Tuning a minibinder against mycothiol acetyltransferase

The starting design is an 80-residue minibinder that lays a strand alongside a strand of its target, mycothiol acetyltransferase from Microbacteriaceae, and rests two helices against a target helix. Every structure and every verdict on binding here is computed, not measured.

Target sequence: MTASAAPQTLVIRIAMADDYDLAGQVTEEAYSSSYSELSPAYLRSLRDVATRVESGDVWVAEDAAGAIIGTVWVPRPGERLSELALEGELDFRQLAVAPSARGRGIGEALTRHVIALAVERGIERVVMNSGPEMVGAHALYAKLGFRRLPEREHRIEVEPGRFLDLLAFGLDL

Starting binder: MTRVTLPMEPGREDINFIETLLRYFGENPRGLPIYVRVLARLVEEDPANYEAIVAAAEEFVAPDHARRLLAALEEELRRR

Predicted starting complex, target first:
């Protein structure tokens, strides 16, 4: 095997219809490998990029070979994906990196892309909820200057009788 | 569409981010105070980022706007 240390160009762009199935698969694989006991209904929702693009932009990270290896869901200007985002804030959801592509800076590239969009839009704070099992993402958020927002953390019922404690993070711009 | 060079060495992530910020500012030069705050933080973390910012401004931002951005950045750095 020939190893390469050469820099590679990653393209971050809005998903097109031909990307939806692959982006959904990446999202599902990333979440199922990181979380224990996700419900089938939740997993199906993670795959459903076509529905997400109705109320926001799904961005994909494409490697030099044209493979979709990461994705993130971002609101359009002036909108929000959830009630977490207050006025002057931008939320994002379902940041995912293909398990086979982890450790290459893809998640950081996608998160910095969201931050750059927020700066361009004049946003005061970037916010998100994250599940407690996403410890790798938490380290990335801390590296990028995000801080916990304990006052916005809450418990959600992900299926009847099963609850998940959502963490909240924010980055003041 | 954004093109990002995957980081193989320390500091490449900052350069990619700086280039993205300056491309956006060059395309729509408004919101200067927010850009300056974010860029100033990057310089505080690593002084070498100042040269990367100058290079990106010269490459992606029209001269008048680049001068205003860099002057505002220098003033902000003096306040810190």
């Amino acid at each position: 095997m020939t190893a390469s240390a050469a820099p590679q160009t990653l393209v971050i762009r809005i998903a097109m219809a031909d990307d939806y199935d692959l982006a959904g698969q990446v999202t599902e694989e990333a979440y199922s490998s990181s979380y224990s006991e996700l419900s089938p209904a939740y997993l199906r929702s993670l795959r459903d990029v076509a529905t997400r693009v109705e109320s926001g932009d799904v961005w994909v990270a494409e490697d030099a070979a044209g493979a979709i290896i990461g994705t993130v869901w971002v609101p359009r200007p002036g909108e929000r994906l959830s009630e977490l985002a207050l006025e002057g804030e931008l939320d994002f959801r379902q940041l995912a990196v293909a398990p086979s592509a982890r450790g290459r800076g893809i998640g950081e590239a996608l998160t910095r892309h969201v931050i750059a969009l927020a700066v361009e839009r004049g946003i005061e704070r970037v916010v998100m909820n994250s599940g407690p099992e996403m410890v790798g993402a938490h380290a990335l958020y801390a590296k990028l200057g995000f801080r916990r927002l304990p006052e916005r953390e809450h418990r959600i019922e992900v299926e009847p009788g099963r609850f998940l404690d959502l963490l909240a993070f924010g980055l003041d711009l | 569409m954004t093109r990002v060079t995957l980081p193989m060495e320390p500091g490449r992530e900052d350069i990619n981010f700086i280039e993205t910020l300056l491309r956006y500012f060059g395309e729509n030069p408004r919101g200067l105070p927010i850009y300056v705050r974010v860029l100033a933080r990057l310089v505080e973390e690593d002084p070498a980022n100042y040269e990367a910012i100058v290079a990106a401004a010269e490459e992606f931002v029209a001269p008048d706007h680049a001068r205003r951005l860099l002057a505002a950045l220098e003033e902000e750095l003096r306040r810190r």

The binder's Thr2, Val4 and Leu6 pair, backbone to backbone, with target Ile12, Leu10 and Gln8. Its first helix covers the target from Glu108 to Glu120, and its second reaches target Val119 and the chain's end at Leu173. Each round makes swaps in the parent sequence, the best binder so far.

What happens with p.Asn28Ile + p.Tyr35Phe + p.Val38Tyr? Binder Tyr35 rests on target Val119, while Asn28 grazes target Glu120 and Val38 grazes target Val119 and Leu173. The variant ranks far lower, with no reliable placement on the target. A bulky ring at position 38 may crowd the interface, but the swaps cannot be judged separately.

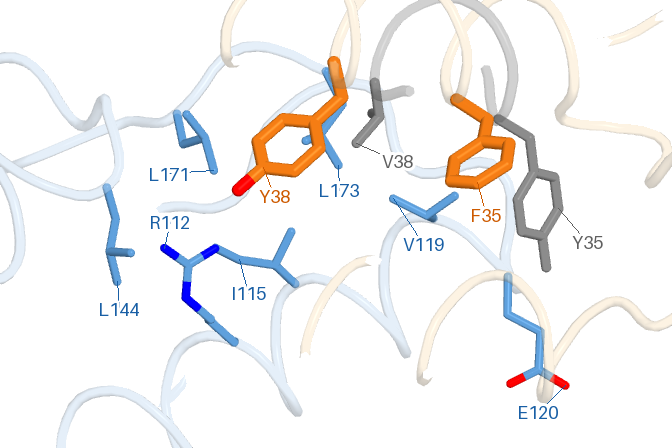
Binder p.Val38Tyr + p.Tyr35Phe, old side chains gray and new orange, with target residues including Val119 and Leu173 in blue. The close-ups each come from a single predicted structure, whose polar contacts are dashed; only those that persist from model to model count as bonds in the text.

Binder Leu21 sits against target Ala116 and Val119, so how does p.Leu21Lys fare? By the model, it is much less likely to bind, and no convincing complex emerges. Lysine probably brings a charge into a nonpolar patch that cannot compensate for the water it must shed.

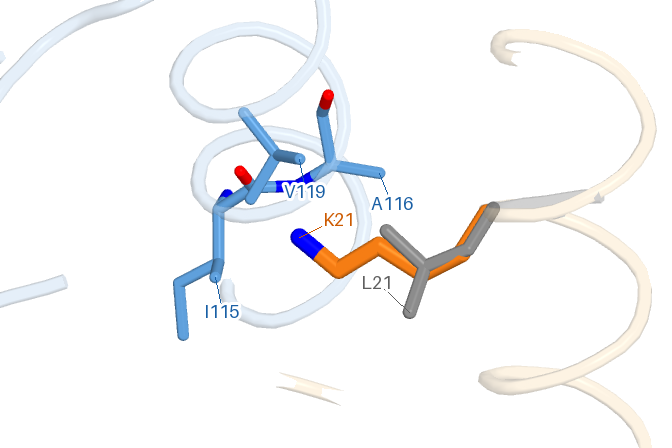
Binder p.Leu21Lys, laid onto the earlier pose, with target Ile115, Ala116 and Val119.

What about p.Met8Ile + p.Glu13Lys + p.Tyr35Phe? Binder Met8 has no regular partner, Glu13 lies against the like-charged target Glu108 while forming a salt bridge with target Lys143, and Tyr35 meets target Val119. This scores far below the parent sequence. Its position is uncertain, so contacts cannot identify the harmful swap.

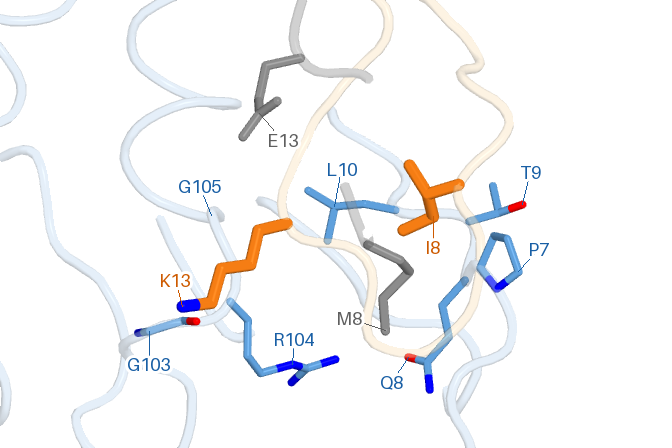
Binder p.Glu13Lys + p.Met8Ile, laid onto the earlier pose, near target Gln8, Arg104 and Gly105.

Where does p.Met8Arg + p.Arg41Ile + p.Leu42Ile land? Binder Met8 is unengaged, Arg41 hydrogen-bonds to the backbone of target Asp172 and Leu173, and Leu42 brushes target Arg112. It ranks much lower and has no dependable pose. Isoleucine's side chain cannot donate hydrogen bonds as arginine's does, which is one possible cause.

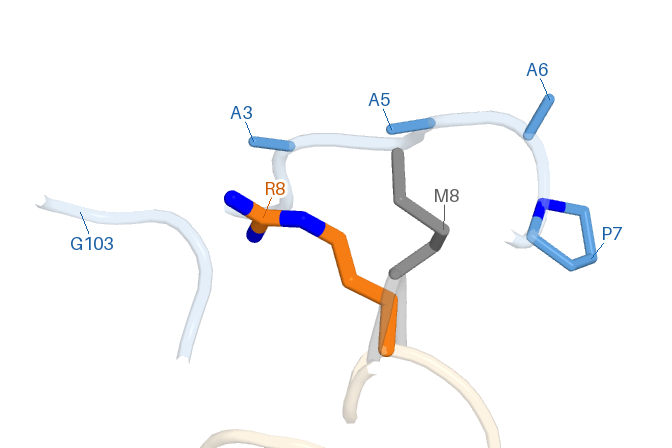
Binder p.Met8Arg near target Ala5, Ala6, Pro7 and Gly103.

Binder Phe17 nestles among target Arg112, Ile115 and Ala116. What does the added hydroxyl of p.Phe17Tyr do? The result is greatly inferior by the score, and the model cannot place it with confidence. The site probably lacks room or a hydrogen-bond partner for a polar tip.

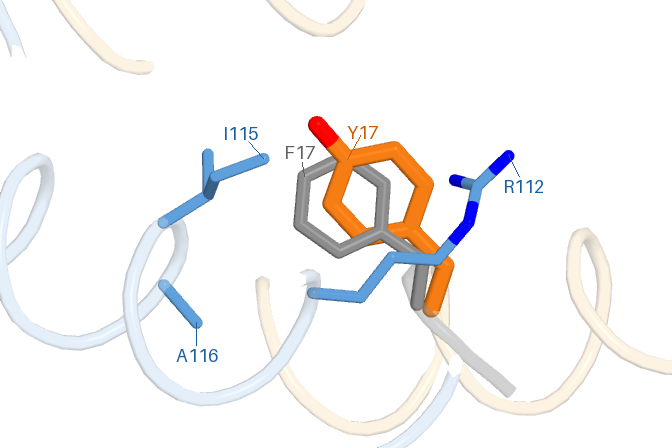
Binder p.Phe17Tyr, laid onto the earlier pose, with target Arg112, Ile115 and Ala116.

How does the starting design take p.Val4Ile + p.Glu13Gln + p.Ala52Pro? Binder Val4 pairs with target Leu10, Glu13 meets target Glu108 and Lys143, and Ala52, in the third helix, makes no lasting contact. The variant ranks far higher and becomes the parent sequence. Ile4 keeps the pairing and adds packing against target Leu10. Gln13 stays against target Glu108 and hydrogen-bonds to the backbone of target Gly105, while binder Thr20 leaves target Ala116. Relief of charge repulsion plausibly helps, though this round isolates no swap.

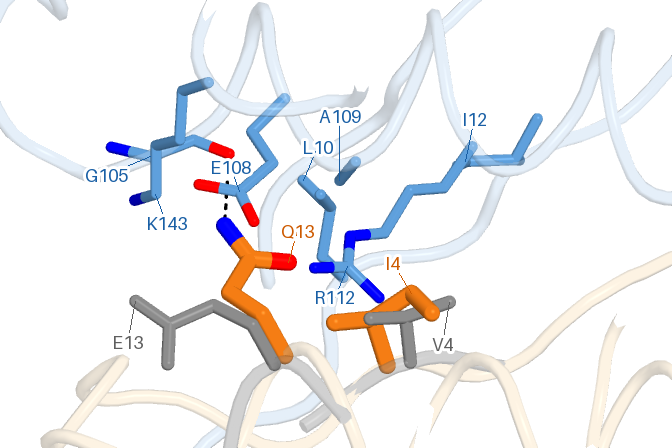
Binder p.Val4Ile + p.Glu13Gln with target Leu10, Gly105, Glu108 and Lys143.

Binder Leu42, in the second helix, only skims target Arg112, so what follows from p.Leu42Glu? It scores far below the new parent sequence, without a trustworthy pose. Despite the nearby positive charge, leucine may be needed to support the binder's own fold.

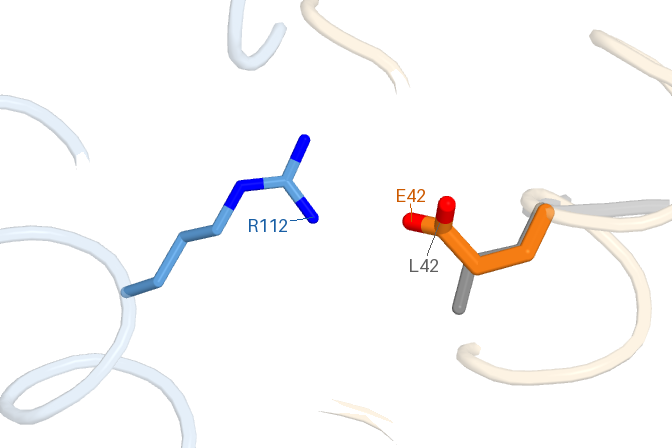
Binder p.Leu42Glu, laid onto the earlier pose, beside target Arg112.

What if p.Gln13Glu restores the acid where binder Gln13 touches target Gly105 and Glu108? The design ranks much lower. Glu13 makes a backbone-mediated hydrogen bond with target Arg112, but loses the Gly105 bond and again puts negative charge beside Glu108. This lone swap shows that Gln13 matters, probably because its amide is neutral and can donate a hydrogen bond.

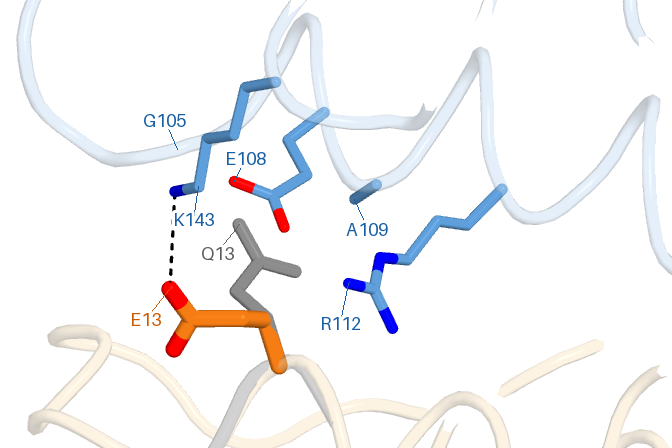
Binder p.Gln13Glu with target Gly105, Glu108 and Arg112.

How does the strand respond to p.Arg3Lys + p.Ile4Gly + p.Leu6Glu? Binder Arg3 leans on target Thr9, Ile4 on target Leu10, and Leu6 on target Gln8 and Leu10. The model finds binding far less likely and offers no clear arrangement. Flexible glycine may loosen the strand, and both it and glutamate remove nonpolar surface, but their shares are unknown.

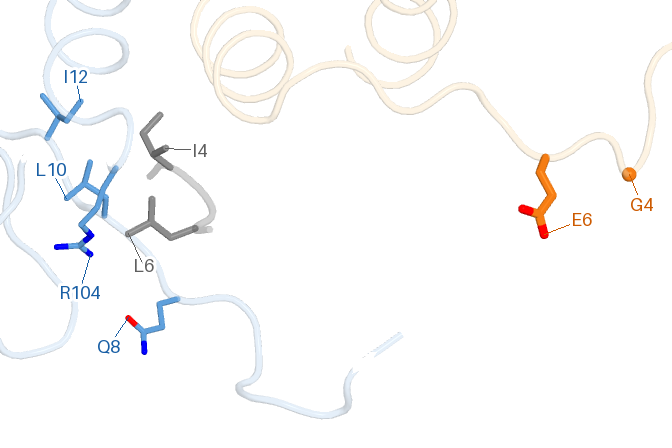
Binder p.Leu6Glu + p.Ile4Gly, laid onto the earlier pose, with target Gln8, Leu10 and Ile12.

Binder Asp14 forms a salt bridge with target Arg112. What comes of neutralizing it through p.Asp14Gln? By the score, the variant is far inferior. The binder shifts, and Gln14 finds no consistent partner, suggesting that the charge pair helps position the helix.

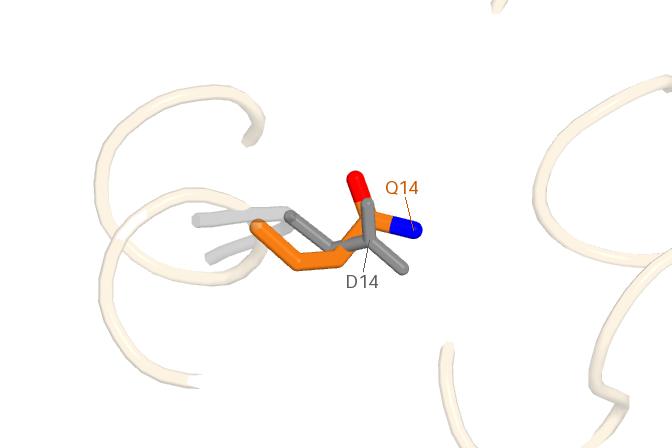
Binder p.Asp14Gln, with the old binder laid onto the new pose.

And p.Asp14Glu + p.Tyr24Met + p.Tyr35Leu? Besides that salt bridge, this involves binder Tyr24, lying across target Ala116, Leu117 and Glu120, and binder Tyr35, on target Val119. It ranks far lower, with its placement unresolved. The charge survives, so the longer acid or the loss of either ring may be responsible.

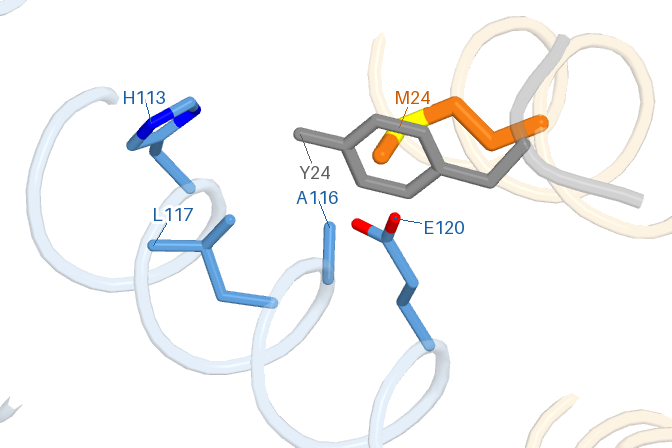
Binder p.Tyr24Met with target His113, Ala116, Leu117 and Glu120.

Binder Leu6 pairs with target Gln8 and touches target Leu10, so where does p.Leu6Arg rank? It scores far below the parent sequence and yields no credible complex. Arginine can make the same backbone bonds, which suggests that the compact, nonpolar side chain matters too.

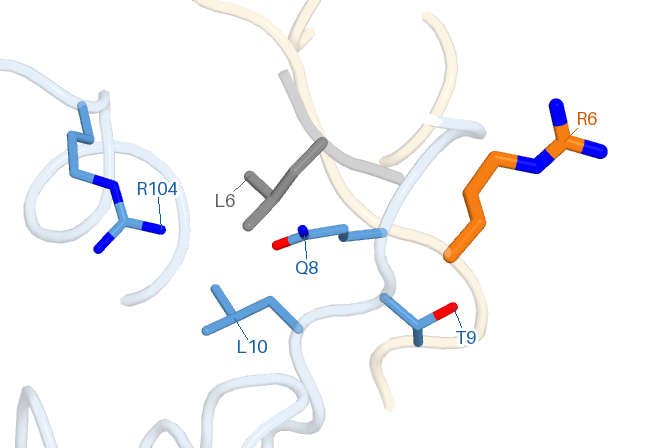
Binder p.Leu6Arg, laid onto the earlier pose, with target Gln8, Leu10 and Arg104.

What does p.Arg41Tyr do where binder Arg41 bonds to the backbone of target Asp172 and Leu173 and rests against the latter? Binding becomes much less likely, by the model. Tyr41 merely grazes target Lys143, Leu144 and Gly145, and binder Leu6 loses its packing against target Gln8. The ring apparently cannot replace arginine's hold on the chain's end.

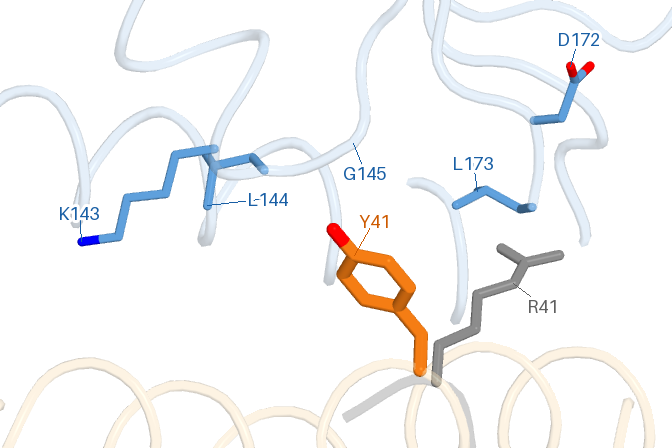
Binder p.Arg41Tyr with target Lys143, Leu144, Asp172 and Leu173.

Binder Gly31, in the loop between the first two helices, has no settled contact. Does p.Gly31Asn make a difference? It ranks higher and is carried into the parent sequence. Asn31 hydrogen-bonds to the backbone of target Glu120 and lies against target Gly122, probably exploiting a carbonyl left free where the target helix ends.

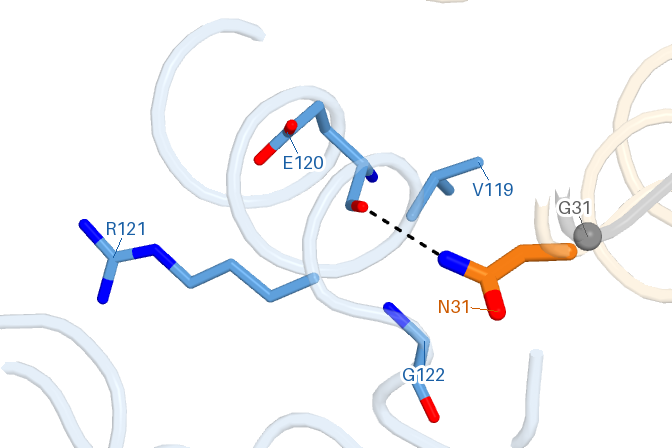
Binder p.Gly31Asn with target Val119, Glu120, Arg121 and Gly122.

What of p.Thr2Arg, where binder Thr2 pairs with the backbone of target Ile12? It scores above the parent sequence and is kept. Arg2 pairs with and rests against target Ile14, and the strand's register slides by two residues. Binder Ile4 now pairs with target Ile12, Arg3 moves from target Thr9 to the like-charged target Arg13, and Met1 leaves target Val11. The gain may reflect the whole realignment more than arginine's own contacts.

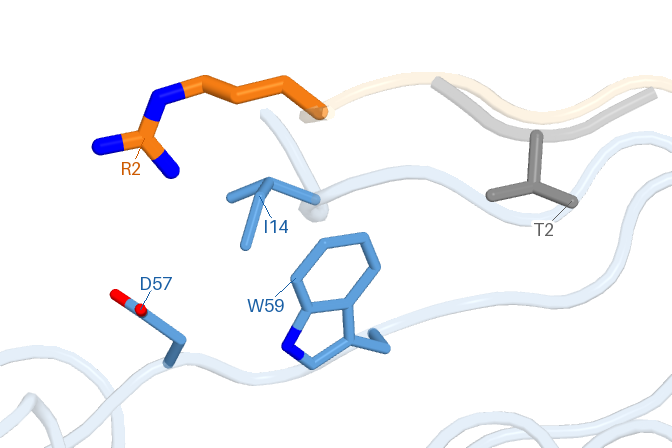
Binder p.Thr2Arg, with the old binder laid onto the new pose, near target Ile14, Asp57 and Trp59.

The best design therefore carries p.Thr2Arg + p.Val4Ile + p.Glu13Gln + p.Gly31Asn + p.Ala52Pro. It ranks far higher than the start, with a confidently predicted interface.

Final binder: MRRITLPMEPGRQDINFIETLLRYFGENPRNLPIYVRVLARLVEEDPANYEPIVAAAEEFVAPDHARRLLAALEEELRRR

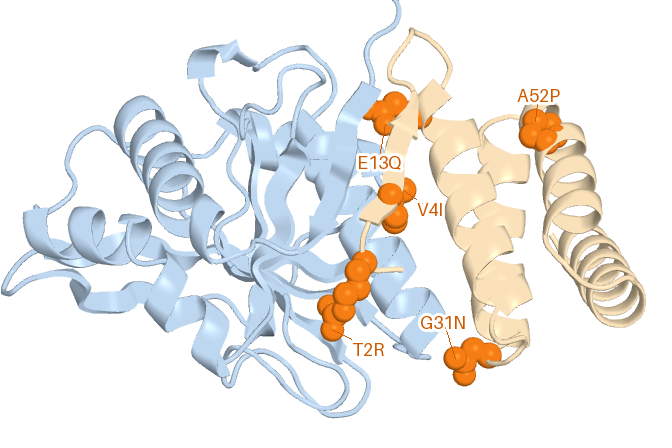
The final complex, target pale blue and binder pale orange, with side chains that differ from the start as orange spheres.

So what does this target want? The predictions favor strand pairing, with binder Arg2, Ile4, Leu6 and Met8 bonded to the backbone of target Ile14, Ile12, Leu10 and Gln8. They favor nonpolar cover for the target surface around Ala116 and Val119, supplied by binder Phe17 and Leu21 along with Tyr24, Ile34 and Tyr35, though those last three are not tested singly. Around that patch, they prefer a neutral amide at binder position 13 beside target Glu108, aspartate at 14 facing target Arg112, asparagine at 31 by the target helix's end, and arginine at 41 reaching the backbone of target Asp172.

On the binder, the predictions argue against positive charge at 6 or 21, a hydroxyl on the ring at 17, an acid at 13 or 42, and giving up the polar anchors at 14 and 41.